Student: The surface this nanobody covers on its target, a diguanylate cyclase from Pseudomonadota, is made of helices with neighbouring strands and loops.

The target sequence is: MPEAIKQKRMLRLVKSTNAIKSEQKPMIDSEDYYKQVERYAEQIRNTSNADEIIGILDIVLSETRGLRFSDEVFAAQEQVKRAEQKIESLKSELEQLRGLVQTDQMTGAFNRRGLEDIFKREAARADRNAQSLGVILVDLDNFKQINDNFGHQYGDSVLINLVTVAKETLRPSDIVARFGGEEFVILLPDVEMQDALTIIQRIQNNLTKSFSIQSDSKTLPITFSAGVALRSFGEHQNSVLSRADKALYQAKRTGKNRAIPALI

The starting nanobody is: QVQLVESGGGLVQAGGSLRLSCGASGTTSIFRWMGWYRQASGKQRELVASIIEGGFALYADSVKGRFTISRDNAKNTVYLQMNSLKPEDTAVYYCKAKQNLLGVVFDYWGQGTQVTVSS

In silico complex, binder last:
Amino acid sequence: MPEAIKQKRMLRLVKSTNAIKSEQKPMIDSEDYYKQVERYAEQIRNTSNADEIIGILDIVLSETRGLRFSDEVFAAQEQVKRAEQKIESLKSELEQLRGLVQTDQMTGAFNRRGLEDIFKREAARADRNAQSLGVILVDLDNFKQINDNFGHQYGDSVLINLVTVAKETLRPSDIVARFGGEEFVILLPDVEMQDALTIIQRIQNNLTKSFSIQSDSKTLPITFSAGVALRSFGEHQNSVLSRADKALYQAKRTGKNRAIPALI
Amino acid sequence: QVQLVESGGGLVQAGGSLRLSCGASGTTSIFRWMGWYRQASGKQRELVASIIEGGFALYADSVKGRFTISRDNAKNTVYLQMNSLKPEDTAVYYCKAKQNLLGVVFDYWGQGTQVTVSS
């Protein structure tokens, strides 16, 4: 009987040791991960910089992907998945709030406030990389006449189509902003003057080809005039826009429906 | 999740007519802007007609007078009535819609429907 008792004790010890090892296999439990996510959420609440917030969210996604998976942690996988889904939802909500502040609701172009913020970033990037930044000031030709003859809702349709065609012609890195009622600004990172002129001509061609207003008795061509400036190193937004505006004025004086390069 | 589904494409003889439909699911919101595009083989996709919420439409010169875009806001659907079809109208036709949600404009595309116009 003592020998049998010793074997049962040894067997219980081996089973107890295996149970302890199984319970210790998870390196990260769901409560520790949740606490870390809450820490990042608090950091987000303490910053107003959207780029920093997005950076923190990317860190959280990377750490979530790095979680270890073992047979004994299947229950924790569901909590990891819920955390990933919440993080993606928060990123989406943040992008929506940024859009509300920085975009024109009718056209989907950036608004004037959004342009100011983007210009600062793109100008700084261009200076760091010794690159040009193309700045195009666009104004719809005869837009008052369109509104007067066909009503403001047709004017709205024209504005929406201009931005739609421009965005589909431009690269993802290029920027369209509504600067005024019928005035738009296009930013072109890392381009030369000829590239900028080629891009704006393509937008003009696509716009003219794509639509005109109504039936034969009330057809009015839809065109725009543009001034094209290359931003110089360290040049402020108002300076480059002033140069583009002078070129735009010449475009309108010399027959409209054209893009004019600005003088340095 | 918003989905756009085109229907009504097919084969038709020159001079014939087709009516394309594009229904939206996954939202009850009225789209601010809807449009029809087409892409012929080897060509760039082009906007042929657009319509805003109030029913005001714009047309490309190549289809003006032959095509009519319309919308039914209750059904969240846009239509393209295509009359006097020509072989040059042969293309895949795509629906696009723009949704304004809290100041952000989201774009949605349909999968496309083939229209073939035989001589």

How should I read the comparisons?

Tutor: The structures and every shift in binding are computed, and no measurement backs them. Each variant is compared with the working design, the best so far. Numbering runs sequentially along each chain, without an antibody scheme, and swaps are always in the binder.

Student: What does G54S do? This CDR2 glycine only grazes the target's Q153.

Tutor: Predicted affinity falls sharply, and no reliable binding pose emerges. The loop may need a backbone shape that glycine, lacking a side chain, adopts more easily.

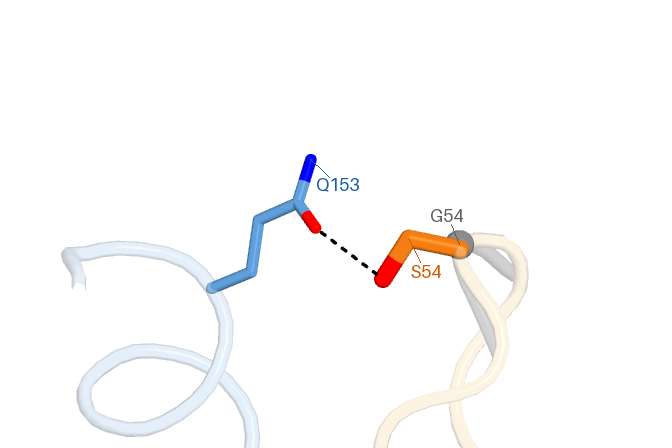
G54S beside target Q153, with the old side chain gray, the new one orange and target residues blue. Each close-up shows one of several predicted models, with close polar atoms joined by dashes; the description keeps to bonds found in a majority of the models.

Student: And F56V/K98L? F56 in CDR2 rests against target Q153 and Y154, and K98 in CDR3 against T164.

Tutor: The ranking is about level, so neither swap is kept. Valine reaches the same partners, while leucine just brushes target I160 and T164. Other binder residues lose contacts with target S212, I213 and Q214, at no evident net cost.

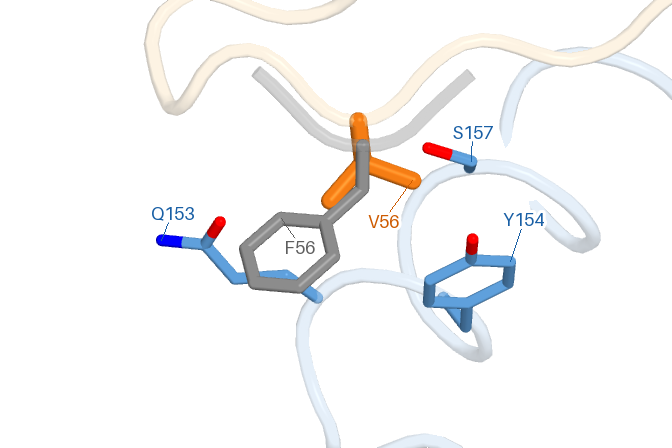
F56V with target Q153, Y154 and S157.

Student: V104 in CDR3 lies against target Q96 and G99. What about V104I?

Tutor: Predicted affinity holds steady, and valine stays. Isoleucine only skims Q96, and binder G103 loses its backbone hydrogen bond to target T103, which suggests these contacts contribute little.

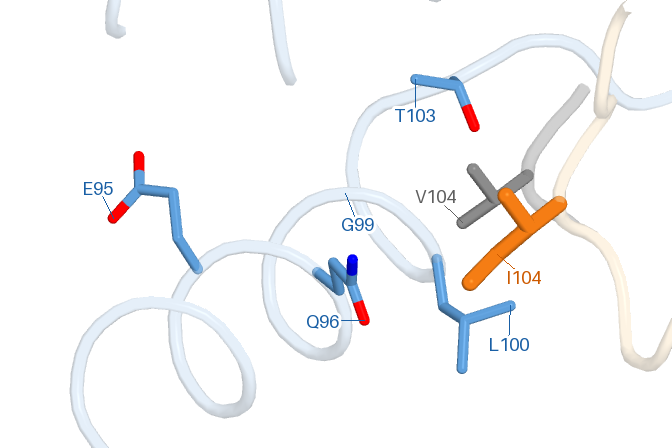
V104I with target Q96, G99 and T103.

Student: L58 in CDR2 sits among target S157, V158, F211 and I213. How does L58F fare?

Tutor: It ranks far lower and cannot be placed with confidence. A rigid ring is probably too bulky for this largely hydrophobic pocket.

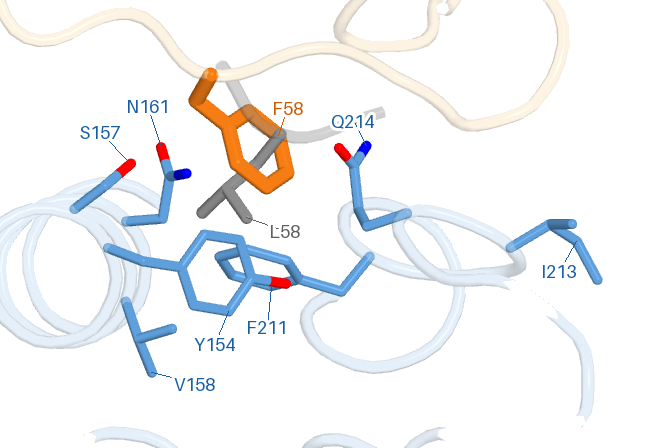
L58F among target S157, V158, F211 and I213.

Student: What about N100D? This CDR3 asparagine hydrogen-bonds to the backbone of target Q105.

Tutor: There is a large fall in predicted affinity, with no dependable pose. Asparagine's side chain can donate a hydrogen bond and aspartate's cannot, so the swap may leave a negative charge facing a backbone carbonyl.

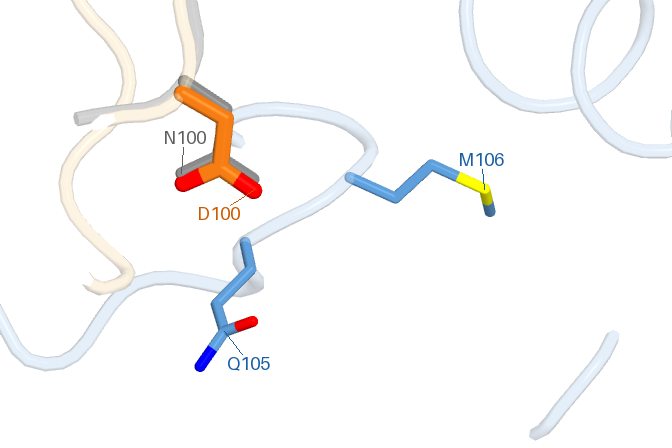
N100D near target Q105 and M106.

Student: W33F/L58F pairs the pocket swap with one in CDR1, where W33 covers target I160 and T164 and hydrogen-bonds to N161. What happens?

Tutor: The pair ranks much lower, and its placement is uncertain. Phenylalanine lacks tryptophan's hydrogen-bond donor, but L58F alone already fares badly, so the effect of W33F is unknown.

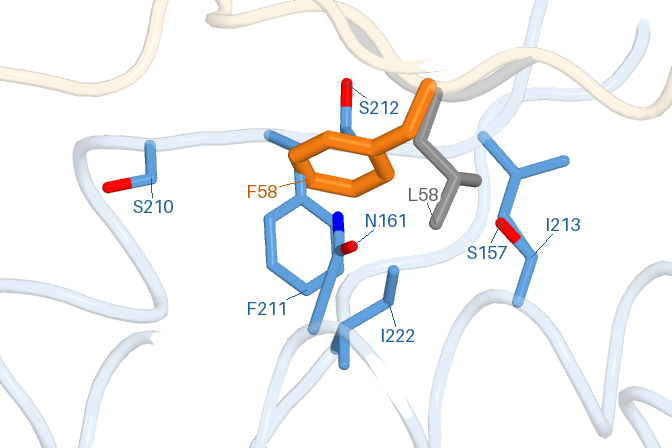
L58F, overlaid on the earlier design's pose, with target S157, N161, F211 and I213.

Student: R32 in CDR1 makes only glancing contact with target M106, D156 and I160. And R32D?

Tutor: Predicted affinity falls steeply, leaving no trustworthy pose. The reversed charge may repel D156, since charges interact even without close packing.

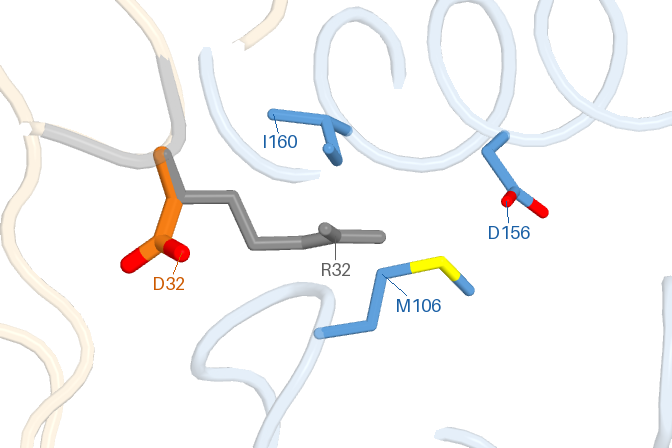
R32D, overlaid on the earlier design's pose, with target M106, D156 and I160.

Student: Y59 in CDR2 shares a backbone hydrogen bond with target S212. What does Y59V do?

Tutor: Predicted affinity rises, and this becomes the working design. Valine keeps that bond and touches target Q214. Binder A57 gains packing and a backbone-to-backbone bond with Q214, and the F56 backbone bonds to target S157. Binder I52 and K64 lose their packing against Q153 and Q214 respectively. Valine favors extended backbones, which may help CDR2 pair with the target strand.

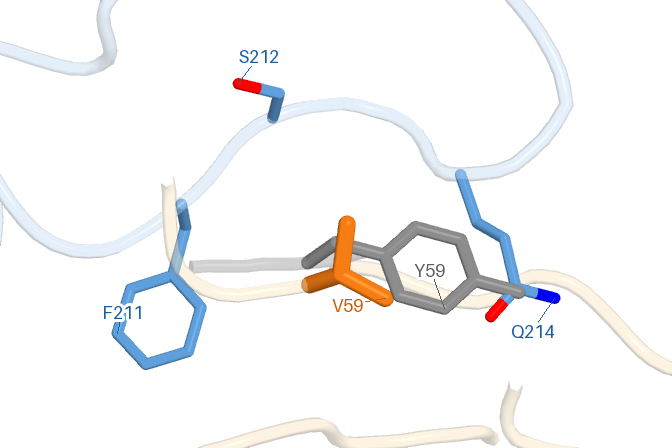
Y59V alongside target F211, S212 and Q214.

Student: How about F56L/G103A? F56 now contacts target Q153, Y154 and S157, and the backbone of G103 in CDR3 bonds to target T103.

Tutor: That variant ranks far lower and has no convincing pose. From this pair alone, either swap could be responsible.

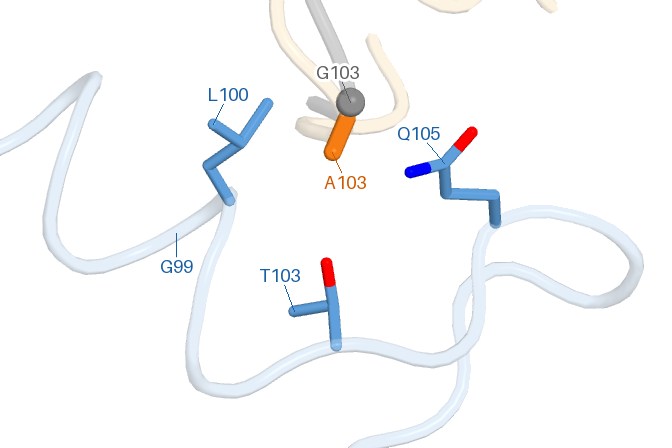
G103A with target G99, L100, T103 and Q105.

Student: And F56L by itself, replacing the ring against target Q153 and Y154?

Tutor: Predicted affinity again falls heavily, with the pose unresolved. F56L is therefore enough for a large drop, and G103A remains unjudged. Valine was tolerated here alongside K98L, so leucine's particular shape may be the trouble.

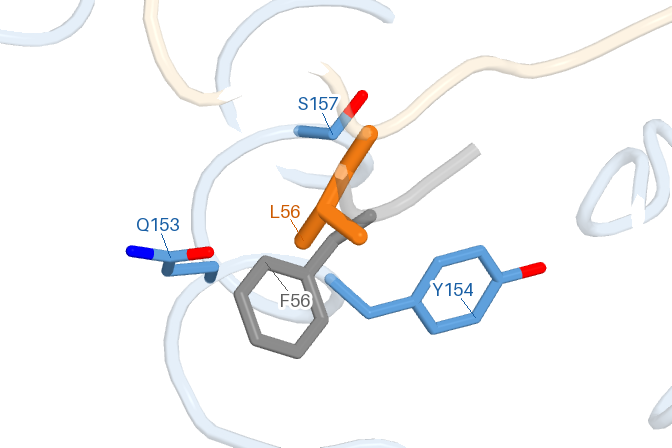
F56L with target Q153, Y154 and S157.

Student: I52 in CDR2 leans on target S157. What comes of I52L?

Tutor: It ranks much lower, with no reliable placement. The two side chains are the same size, so isoleucine's branch near the backbone probably matters for the fit or the loop's shape.

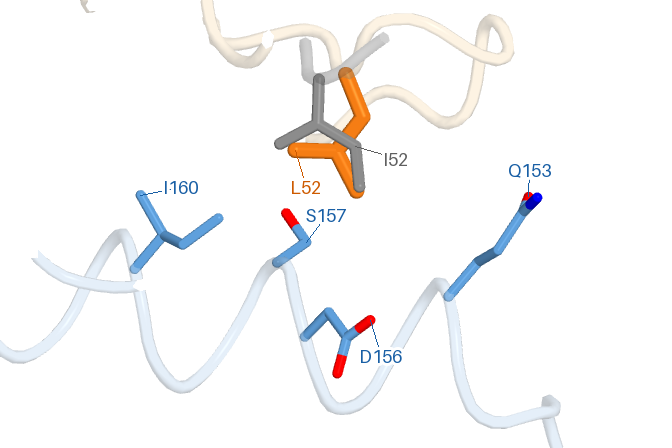
I52L near target Q153, D156, S157 and I160.

Student: What about A57P? This CDR2 alanine touches target Q214 and pairs with its backbone.

Tutor: It ranks higher and joins Y59V in the working design. Proline has no backbone NH, and the bond to Q214 goes, though the packing stays. Its backbone now bonds to target Y154, which binder L58 also reaches, while binder K64 loses contacts with S212, D216 and K218. Proline may hold CDR2 in a shape that suits the helix.

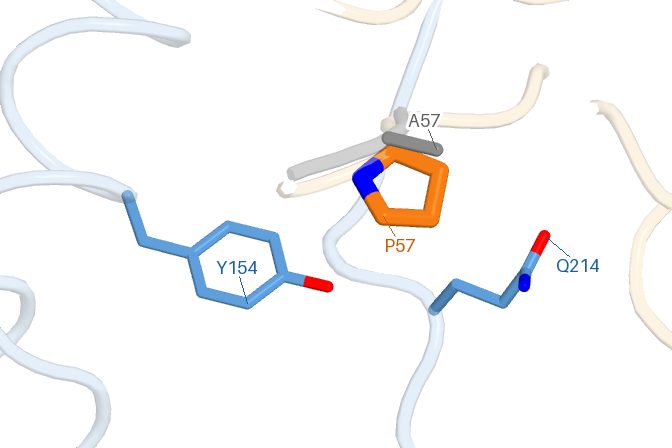
A57P with target Y154 and Q214.

Student: F56G removes the ring lying on target Q153 and Y154. How does that compare?

Tutor: Predicted affinity is essentially unchanged, so F56 stays. Glycine retains the backbone bond to target S157. Binder I52 regains Q153, binder T68 and I69 reach Q214, and L58 loses N161. The ring seems dispensable here, perhaps because other contacts compensate, but the contacts do not explain why leucine fares so poorly.

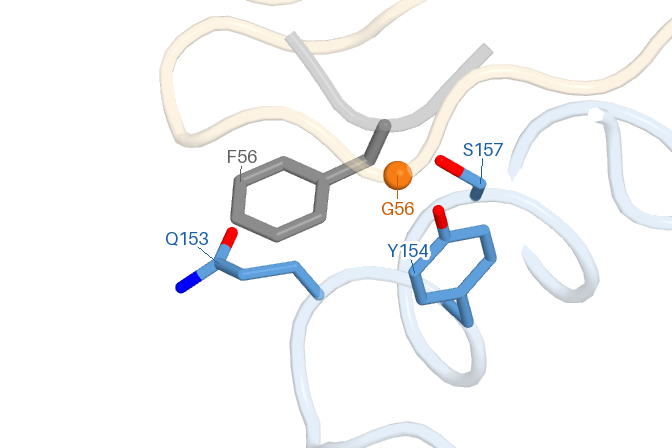
F56G with target Q153, Y154 and S157.

Student: E53 in CDR2 has no consistent contact with the target. What does E53S do?

Tutor: The ranking hardly moves, and the swap is dropped. Serine finds no steady partner either, as fits a position outside the interface.

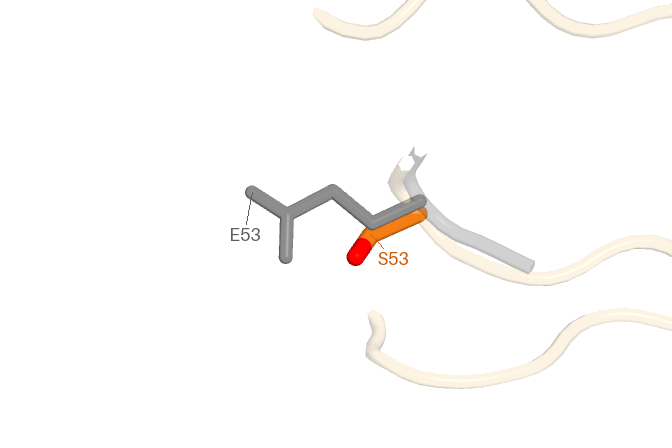
E53S, with no target residue close enough to draw.

Student: And G54S on this working design, where the glycine has no lasting target contact?

Tutor: Predicted affinity falls a long way. Serine does hydrogen-bond to target Q153, and binder K64 regains S212, but L58 loses N161. As before, the loop may need glycine's flexibility, and an added bond need not repay that cost.

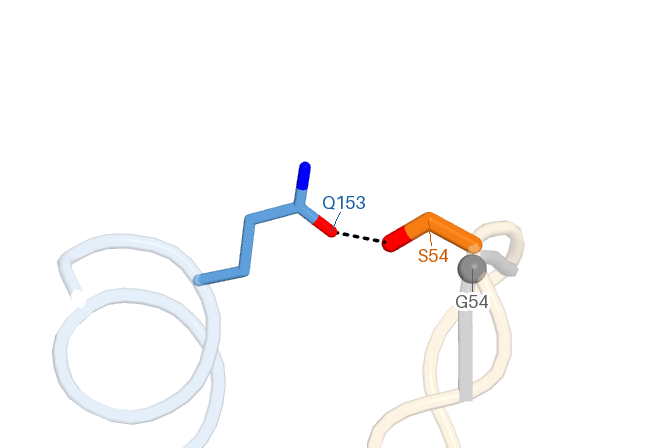
G54S beside target Q153.

Student: What about V59Y/V104G? V59 bonds to the backbone of target S212 and touches Q214, while V104 now has no steady partner.

Tutor: Predicted affinity rises, and both swaps are kept. The restored tyrosine makes the same contacts, glycine lightly brushes target Q105, and binder R32 loses a bond to the Q105 backbone. These contacts do not explain the gain, and neither swap can take the credit alone.

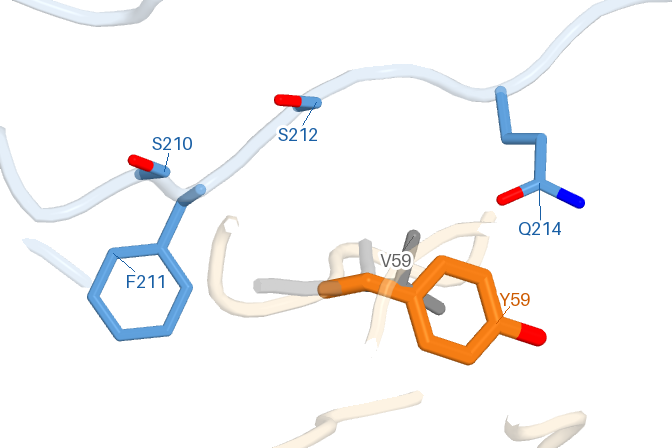
V59Y alongside target S210, F211, S212 and Q214.

Student: Which design ranks highest overall?

Tutor: That one, which ranks far above the start and has a confidently predicted interface. With Y59 restored, its net change is A57P/V104G.

Its sequence is: QVQLVESGGGLVQAGGSLRLSCGASGTTSIFRWMGWYRQASGKQRELVASIIEGGFPLYADSVKGRFTISRDNAKNTVYLQMNSLKPEDTAVYYCKAKQNLLGGVFDYWGQGTQVTVSS

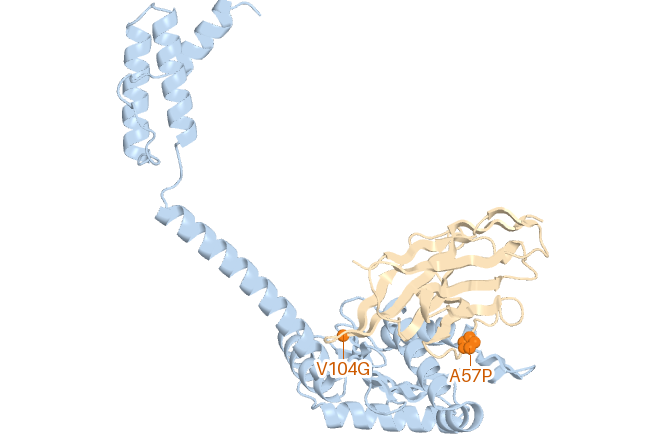
The final complex, with the target pale blue, the binder pale orange and side chains that differ from the start as orange spheres.

Student: So what does this target want from a binder?

Tutor: The predictions favor a CDR2 that fits closely between the target's Q153 to E168 helix and its S210 to Q214 stretch. In the binder, that means leucine at 58 for the hydrophobic pocket, isoleucine at 52, glycine at 54 and proline at 57. Positions 59 to 61 bond through their backbones, and either tyrosine or valine can serve at 59. Near target Q105, the predictions favor a neutral hydrogen-bond donor at binder 100, and they accept glycine at 104.

The modelled interface also has binder W33 and S50 bonding to target N161, and binder Y37 and K96 meeting target E168 through a hydrogen bond and a salt bridge, though no variant isolates their contributions.

The swaps to avoid are phenylalanine at 58, aspartate at 32 or 100, serine at 54, and leucine at 52 or 56. Position 53 tolerates serine and 56 tolerates glycine, so chemical similarity alone is a poor guide to what this surface is predicted to accept.